# Mutational analysis of a minibinder against a Herbiconiux single-strand DNA-binding protein

The target was a single-strand DNA-binding protein from Herbiconiux.

Target sequence: MSTRTITGNLPADPEQITVGSIQITKFRVIENTGDYWRGEWVAHDTPTTHFVEARFELGQNALGSLNKGDAVIVIGAEHTKSWGDDTNRQYGRVLQAHHIGLDLARAKSGTTITTPN

Starting binder sequence: SSQARDQLYILFDEIEEKLQKAYDKVMKKLRKKGNKKAAKRLKKAYFRFLEILFQIVEGLLEAIRAAQ

Here is the predicted structure of the unmutated complex.
């Protein structure tokens, strides 16, 4: 288990899955990565896609609060998860969120956190 | 407190990861040997255990919030 902090934007609204009594909020975060080369930022060709899961109250808050396009900061633990049939097993990295925040450094000028309605 | 909540998240993540890895290893062996009955039983037990664990953690998180 490795602790990570990631930043990026949601390419789509979060979705909830339910397995028995377990409710999990899932969403992706697209992070544009790159390297500094001679003092200039050079973006990588392909952005990094993070698969995030949020559970418990945090999961419900994310489901009700996040939308497609939102810029976020996520702190969590990264795990390898597997899925699929025995013959076509797939593996991927999943970030289990501990904290989720709106990234005001990347939000539009004048964007506000709306009050509940 | 916030520290107690964060520690519980870390603990749950560790338990879930180790449990999933053990489950995947045993499930792979059962399916390779064609033991579909044992594989089905293990899958059912695994998800039932996760449900109970999830409920316990939810209860502990609620208690932490109430103690603040």
């Amino acid at each position: 288990m490795s602790t990570r902090t990631i930043t990026g934007n949601l390419p789509a609204d979060p979705e909830q899955i339910t397995v028995g009594s377990i409710q999990i909020t899932k969403f992706r975060v697209i992070e544009n990565t790159g390297d500094y080369w001679r003092g200039e930022w050079v973006a990588h060709d392909t952005p990094t896609t993070h698969f995030v899961e949020a559970r418990f109250e945090l999961g419900q808050n994310a489901l009700g609060s996040l939308n497609k396009g939102d810029a976020v900061i996520v702190i969590g633990a990264e795990h390898t998860k597997s899925w699929g049939d025995d013959t076509n097993r797939q593996y991927g990295r999943v970030l289990q969120a501990h904290h989720i925040g709106l990234d005001l450094a990347r939000a539009k000028s004048g964007t506000t956190i709306t009050t509940p309605n | 407190s916030s520290q107690a909540r964060d520690q519980l998240y870390i603990l749950f993540d560790e338990i879930e990861e180790k449990l999933q890895k053990a489950y995947d290893k045993v499930m792979k062996k059962l399916r390779k040997k064609g033991n579909k009955k044992a594989a089905k039983r293990l899958k059912k037990a695994y998800f039932r255990f996760l449900e109970i664990l999830f409920q316990i953690v939810e209860g502990l998180l609620e208690a932490i919030r109430a103690a603040q």

All structures and binding effects were computed rather than measured.

1. Introducing F12K, E17S and E51Y into the starting binder, the first reference, greatly decreased its predicted affinity. Originally, binder Phe12 lay against target Arg55 and Phe56, while Glu17 and Glu51 hydrogen-bonded to the backbone of target Met1 and Ser21, respectively. The variant could not be placed reliably, although a lysine beside Arg55 may have been repelled.

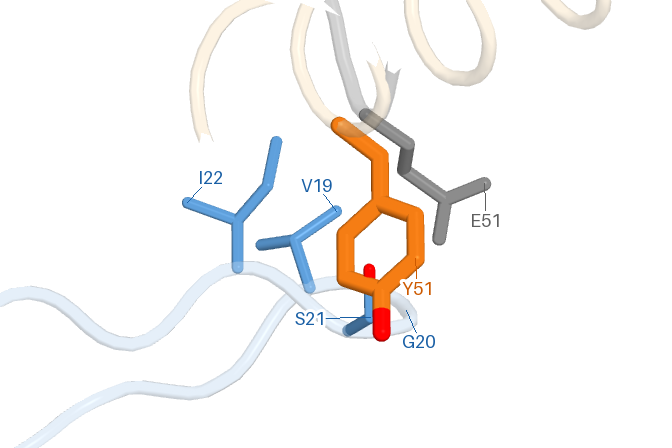
E51Y overlaid on the earlier pose near target Ser21 and Ile22, with the old side chain gray, the new one orange and target residues blue. Here and below, any dashes link polar atoms that lie close in one sampled model; the text counts only contacts that most of the models share.

2. Applied to the reference, R5H, F54V and V57W were predicted to disfavor binding strongly. Binder His5 lacked the arginine's hydrogen bond to the target's His98 backbone. Val54 still reached target Ile22 and Phe56 but not Arg55, and Trp57 stayed against Phe56. Removing the broad ring at binder position 54 was one plausible cost.

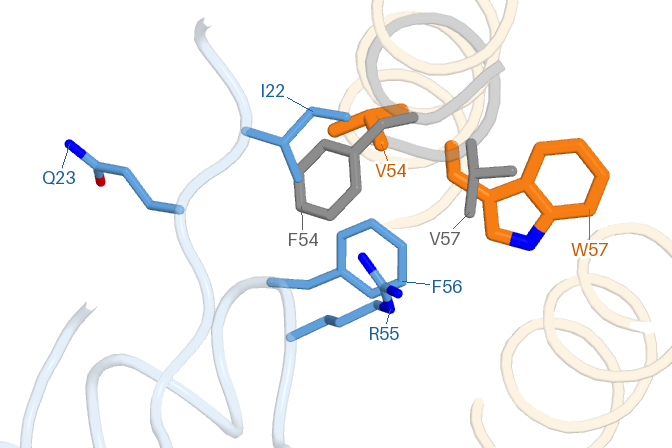
F54V and V57W beside target Ile22, Arg55 and Phe56.

3. The computed effect of Y9L on binding was favorable, and this variant became the reference. Like the tyrosine, binder Leu9 rested against target Phe56 and His98, while Glu17 lost its hold on target Met1. A compact hydrophobic side chain may have fitted better, though the contacts did not establish why.

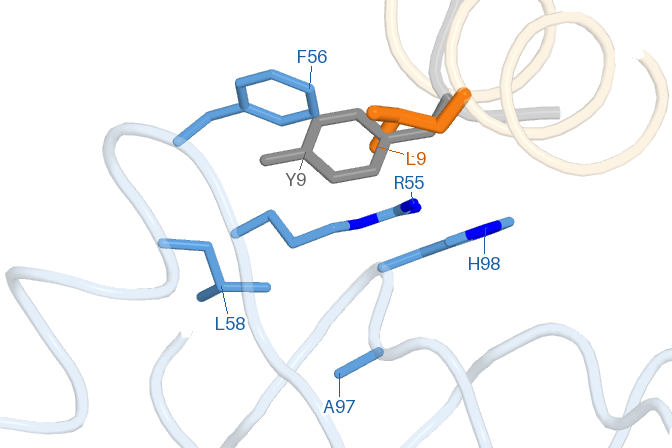
Y9L beside target Phe56 and His98.

4. With D13Y, the binder's predicted engagement with the target was severely impaired. Binder Asp13 had formed a salt bridge with target Arg55 and a hydrogen bond with His98. The tyrosine instead lay against target Arg55, Gln96 and His98 and bonded to the Ala97 backbone. In this background, the new contacts apparently did not compensate for the old.

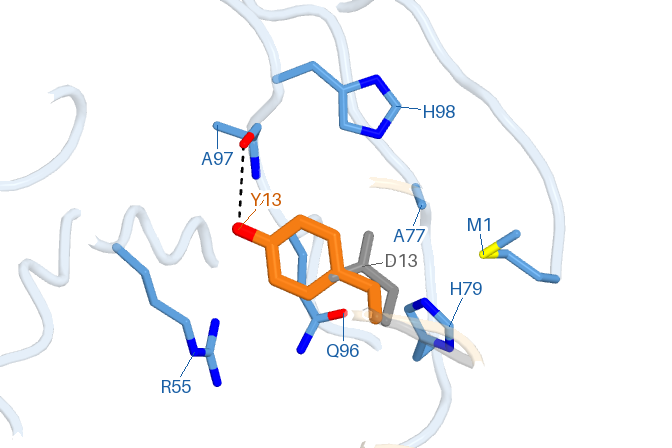
D13Y among target Arg55, Gln96, Ala97 and His98.

5. Per the model, E16D, F47L and Q55E probably enhanced recognition of the target, and all were carried forward. Binder Asp16 retained the salt bridge to target Arg55, Leu47 retained contact with target Val19, and binder position 55 lost a marginal contact with target Ser21. Binder Glu51 newly leaned against Ser21, but such small changes did not explain the gain.

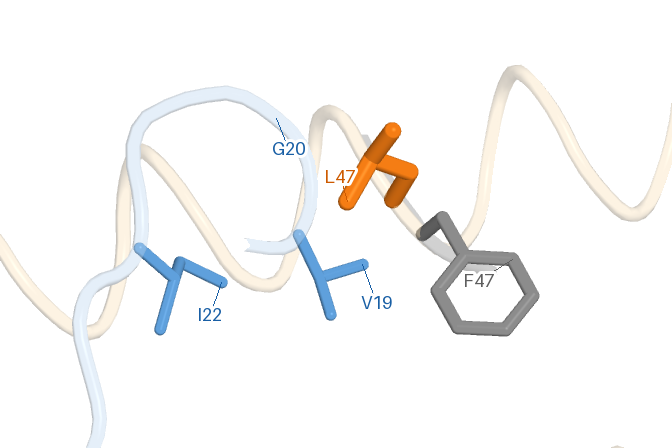
F47L near target Val19 and Ile22.

6. The variant with I10T, F12Y and Q20N looked, in prediction, neither better nor worse than the reference and was not retained. Binder position 10 remained peripheral, Tyr12 added a hydrogen bond to target Arg55, and Asn20 bonded to target Ser82. Binder Asp16 and Asp24 gained salt bridges to target Lys81 and Arg89, but Asp13 and Asp16 lost theirs to Arg55, so gains and losses may have cancelled.

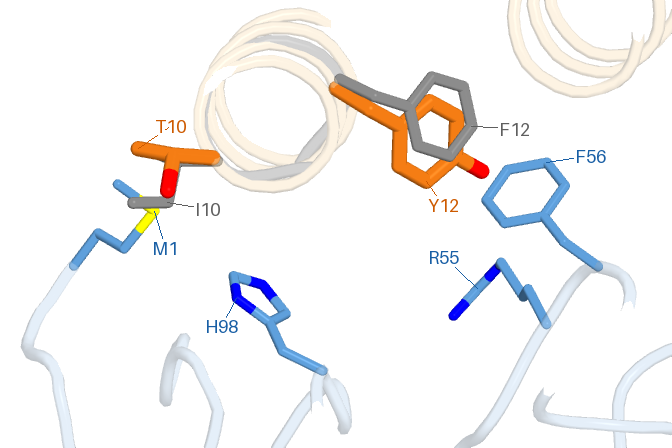
F12Y and I10T near target Met1, Arg55, Phe56 and His98.

7. Introducing F12Y, D13Y and G59S increased the predicted affinity and established a new reference. Binder Tyr12 again bonded to target Arg55. Tyr13 exchanged the aspartate's polar links for contact with target Arg55, His79 and Gln96, while Ser59 lay outside the interface. Binder Ile10 also settled against target Met1 and His98, and Glu17 bonded to the target's Thr80 backbone. The contrast with round 4 suggested that Tyr13 depended on its neighbors, perhaps Tyr12 or Asp16.

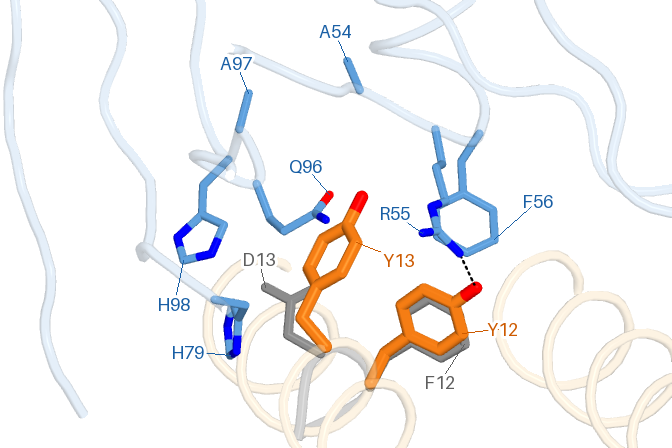
D13Y and F12Y near target Arg55, Phe56, His79 and Gln96.

8. Applied to this reference, Q20Y, D24N and F54V strongly disfavored modelled binding. Binder Gln20 had bonded to the backbone of target Thr80 and Ser82, and Asp24 to target Ser82 and Arg89. No reliable binding geometry emerged. Asparagine could not preserve the salt bridge to Arg89, and removal of the binder's Phe54 ring was again suspect.

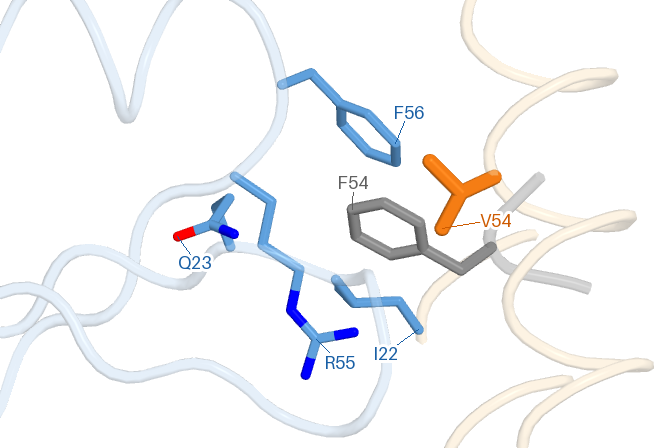
F54V near target Ile22, Arg55 and Phe56.

9. The predicted effect of R5Y, I10T and V57T was roughly neutral, leaving the reference in place. Binder Tyr5 lost the bond to the target's His98 backbone, Thr10 kept target Met1 but not His98, and Thr57 still touched target Phe56. The arginine's bond thus seemed dispensable, making its loss an unlikely sole explanation for round 2.

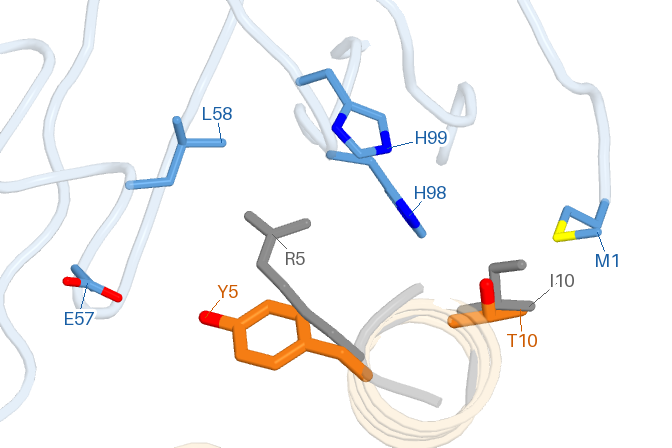
I10T and R5Y near target Met1, Glu57 and His98.

10. With S2A, E17R and K21G, engagement was expected to be greatly impaired. Binder positions 2 and 21 had made little or no contact. Arg17 still bonded to target His79, but the glutamate's link to the Thr80 backbone vanished, as did that of binder Gln20. Arginine cannot accept hydrogen bonds as a carboxylate does, and glycine may also have loosened the first helix.

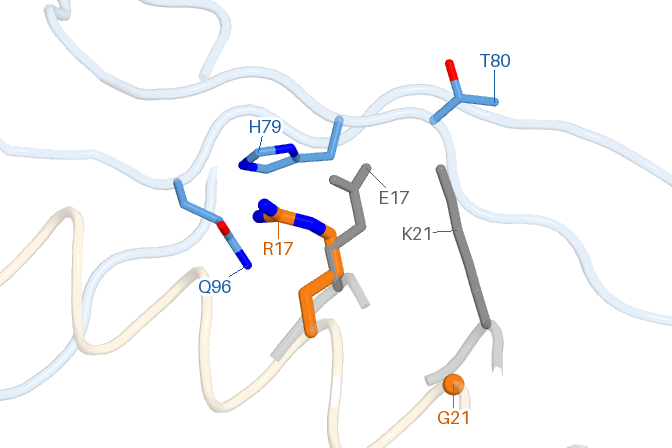
E17R and K21G near target His79 and Thr80.

11. Per the model, I10S, E51S and F54E probably impaired recognition severely. Binder Ser10 no longer reached target Met1 or His98, nor did Ser51 reach target Ser21. Although Glu54 formed a salt bridge with target Arg55, the binder shifted and lost its bonds to target His98 and His99. A carboxylate probably suited the hydrophobic Ile22 and Phe56 poorly.

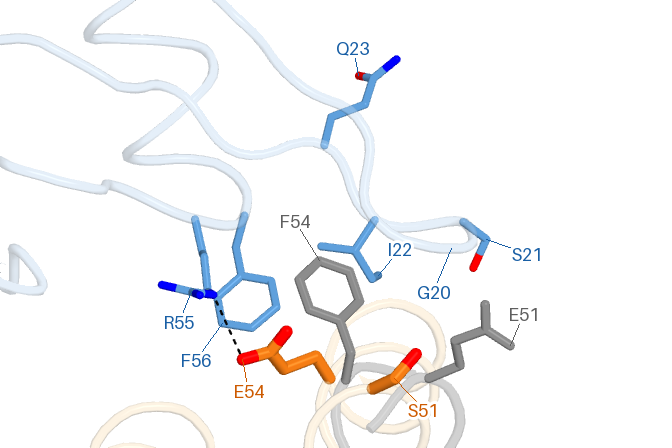
F54E and E51S near target Ser21, Ile22, Arg55 and Phe56.

12. The variant with R5F, D6G and E17L looked like a much worse binder in the model, which found no dependable arrangement for it. These binder positions had hydrogen-bonded to target His98, His99, and His79 and Thr80, respectively. None of the replacement side chains could form such bonds, which plausibly left the first helix poorly anchored.

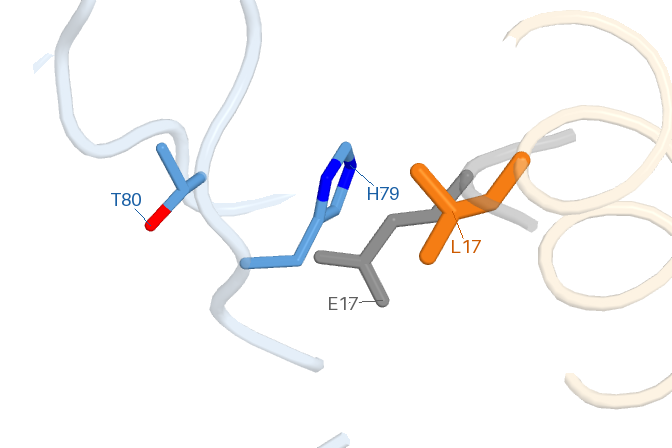
E17L near target His79 and Thr80.

13. Introducing K21D, E51M and R65H sharply decreased the predicted affinity. Binder position 21 remained away from the target, Met51 lost the bond to the target's Ser21 backbone, and His65 lost the salt bridge to target Glu57. Binder Glu17 and Gln20 also released target Thr80, suggesting a disturbance spanning both helices.

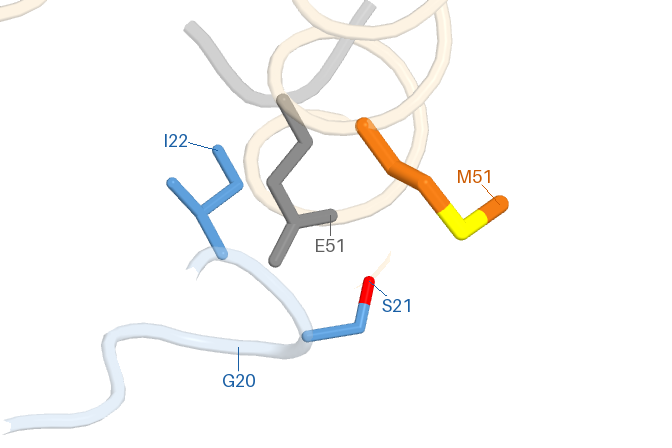
E51M near target Ser21 and Ile22.

14. Applied to the reference, E17D, E58R and L61F were predicted to disfavor binding heavily. Binder Arg58 and Phe61 maintained contact with target Phe56, but Asp17 only grazed target His79 and no longer bonded to Thr80. The shorter acid may have lacked the necessary reach, although it was not tested alone.

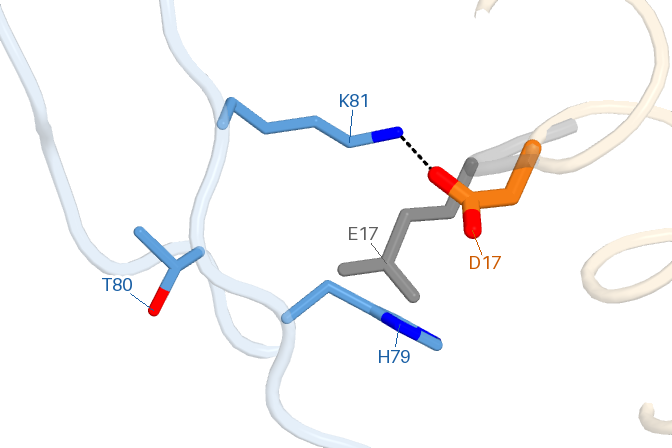
E17D near target His79, Thr80 and Lys81.

15. The computed effect of D6S, Y13N and D16W was highly detrimental, and the variant's position on the target was unresolved. The mutations removed the binder's carboxylate at target His99, its ring against Arg55, His79 and Gln96, and its salt bridge to Arg55. Any of these losses could have contributed.

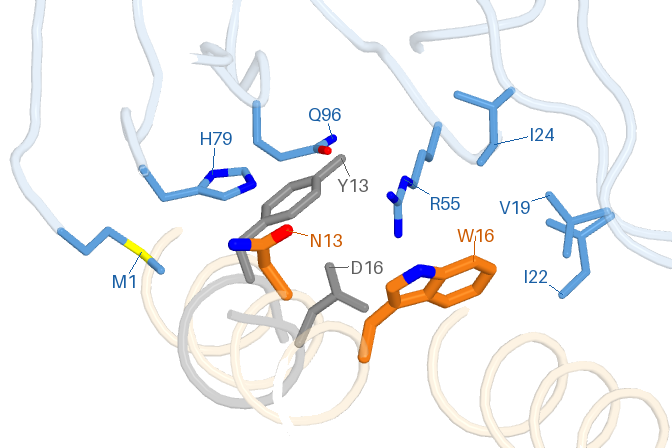
Y13N and D16W near target Arg55, His79 and Gln96.

16. With I10Q, E14D and E51F, predicted engagement was impaired, though less drastically. Binder Gln10 kept target Met1 but lost His98, and Asp14 gained a hydrogen bond to target His79. Phe51 touched target Ser21 without bonding to its backbone. Since position 10 had lost His98 harmlessly in round 9, the missing Ser21 bond seemed the likelier cost.

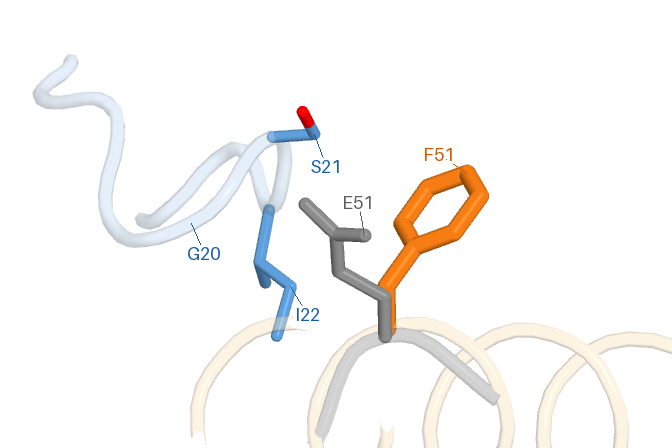
E51F near target Gly20, Ser21 and Ile22.

17. Per the model, S2N, F54Y and E58Y probably left recognition intact, and the reference was kept. Binder Asn2 made no lasting contact, and Tyr58 lay against target Phe56 as the glutamate had. Tyr54 lost target Arg55 but retained Ile22 and Phe56, bonding to the latter's backbone. An aromatic ring here thus appeared more important than contact with Arg55.

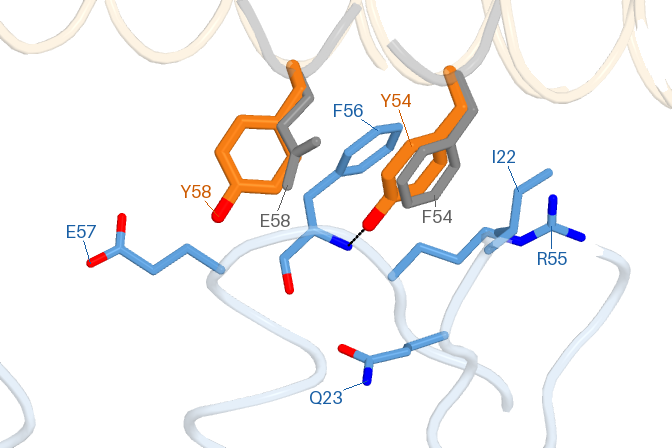
F54Y and E58Y near target Ile22, Arg55 and Phe56.

The best design overall came from round 7 and carried Y9L, F12Y, D13Y, E16D, F47L, Q55E and G59S. Its interface was modelled confidently, and it was predicted to bind far better than the starting design.

Final binder sequence: SSQARDQLLILYYEIDEKLQKAYDKVMKKLRKKGNKKAAKRLKKAYLRFLEILFEIVESLLEAIRAAQ

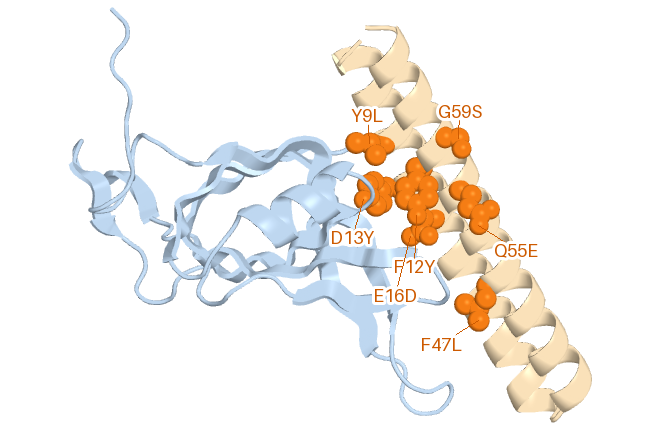
The final complex, with the target pale blue, the binder pale orange and side chains differing from the start as orange spheres.

The predictions favored a largely hydrophobic cradle around target Phe56, formed by binder positions 9, 12, 54, 57, 58 and 61, with leucine at 9 and an aromatic ring at 54. Around target Arg55, they favored binder Tyr12 and Tyr13 together with Asp16, whereas Tyr13 introduced alone fared poorly.

Polar binder residues secured the edges: Glu17 at target His79 and Thr80, Gln20 and Asp24 at Ser82 and its surroundings, Glu51 at Ser21, Asp6 at His99 and Arg65 at Glu57. Binder positions 5, 10 and 57 tolerated some variation. Although most evidence came from combined mutations, the predictions argued against replacing the binder's Glu17 or Glu51, placing valine or glutamate at position 54, or stripping away its acidic contacts with target Arg55 and His99.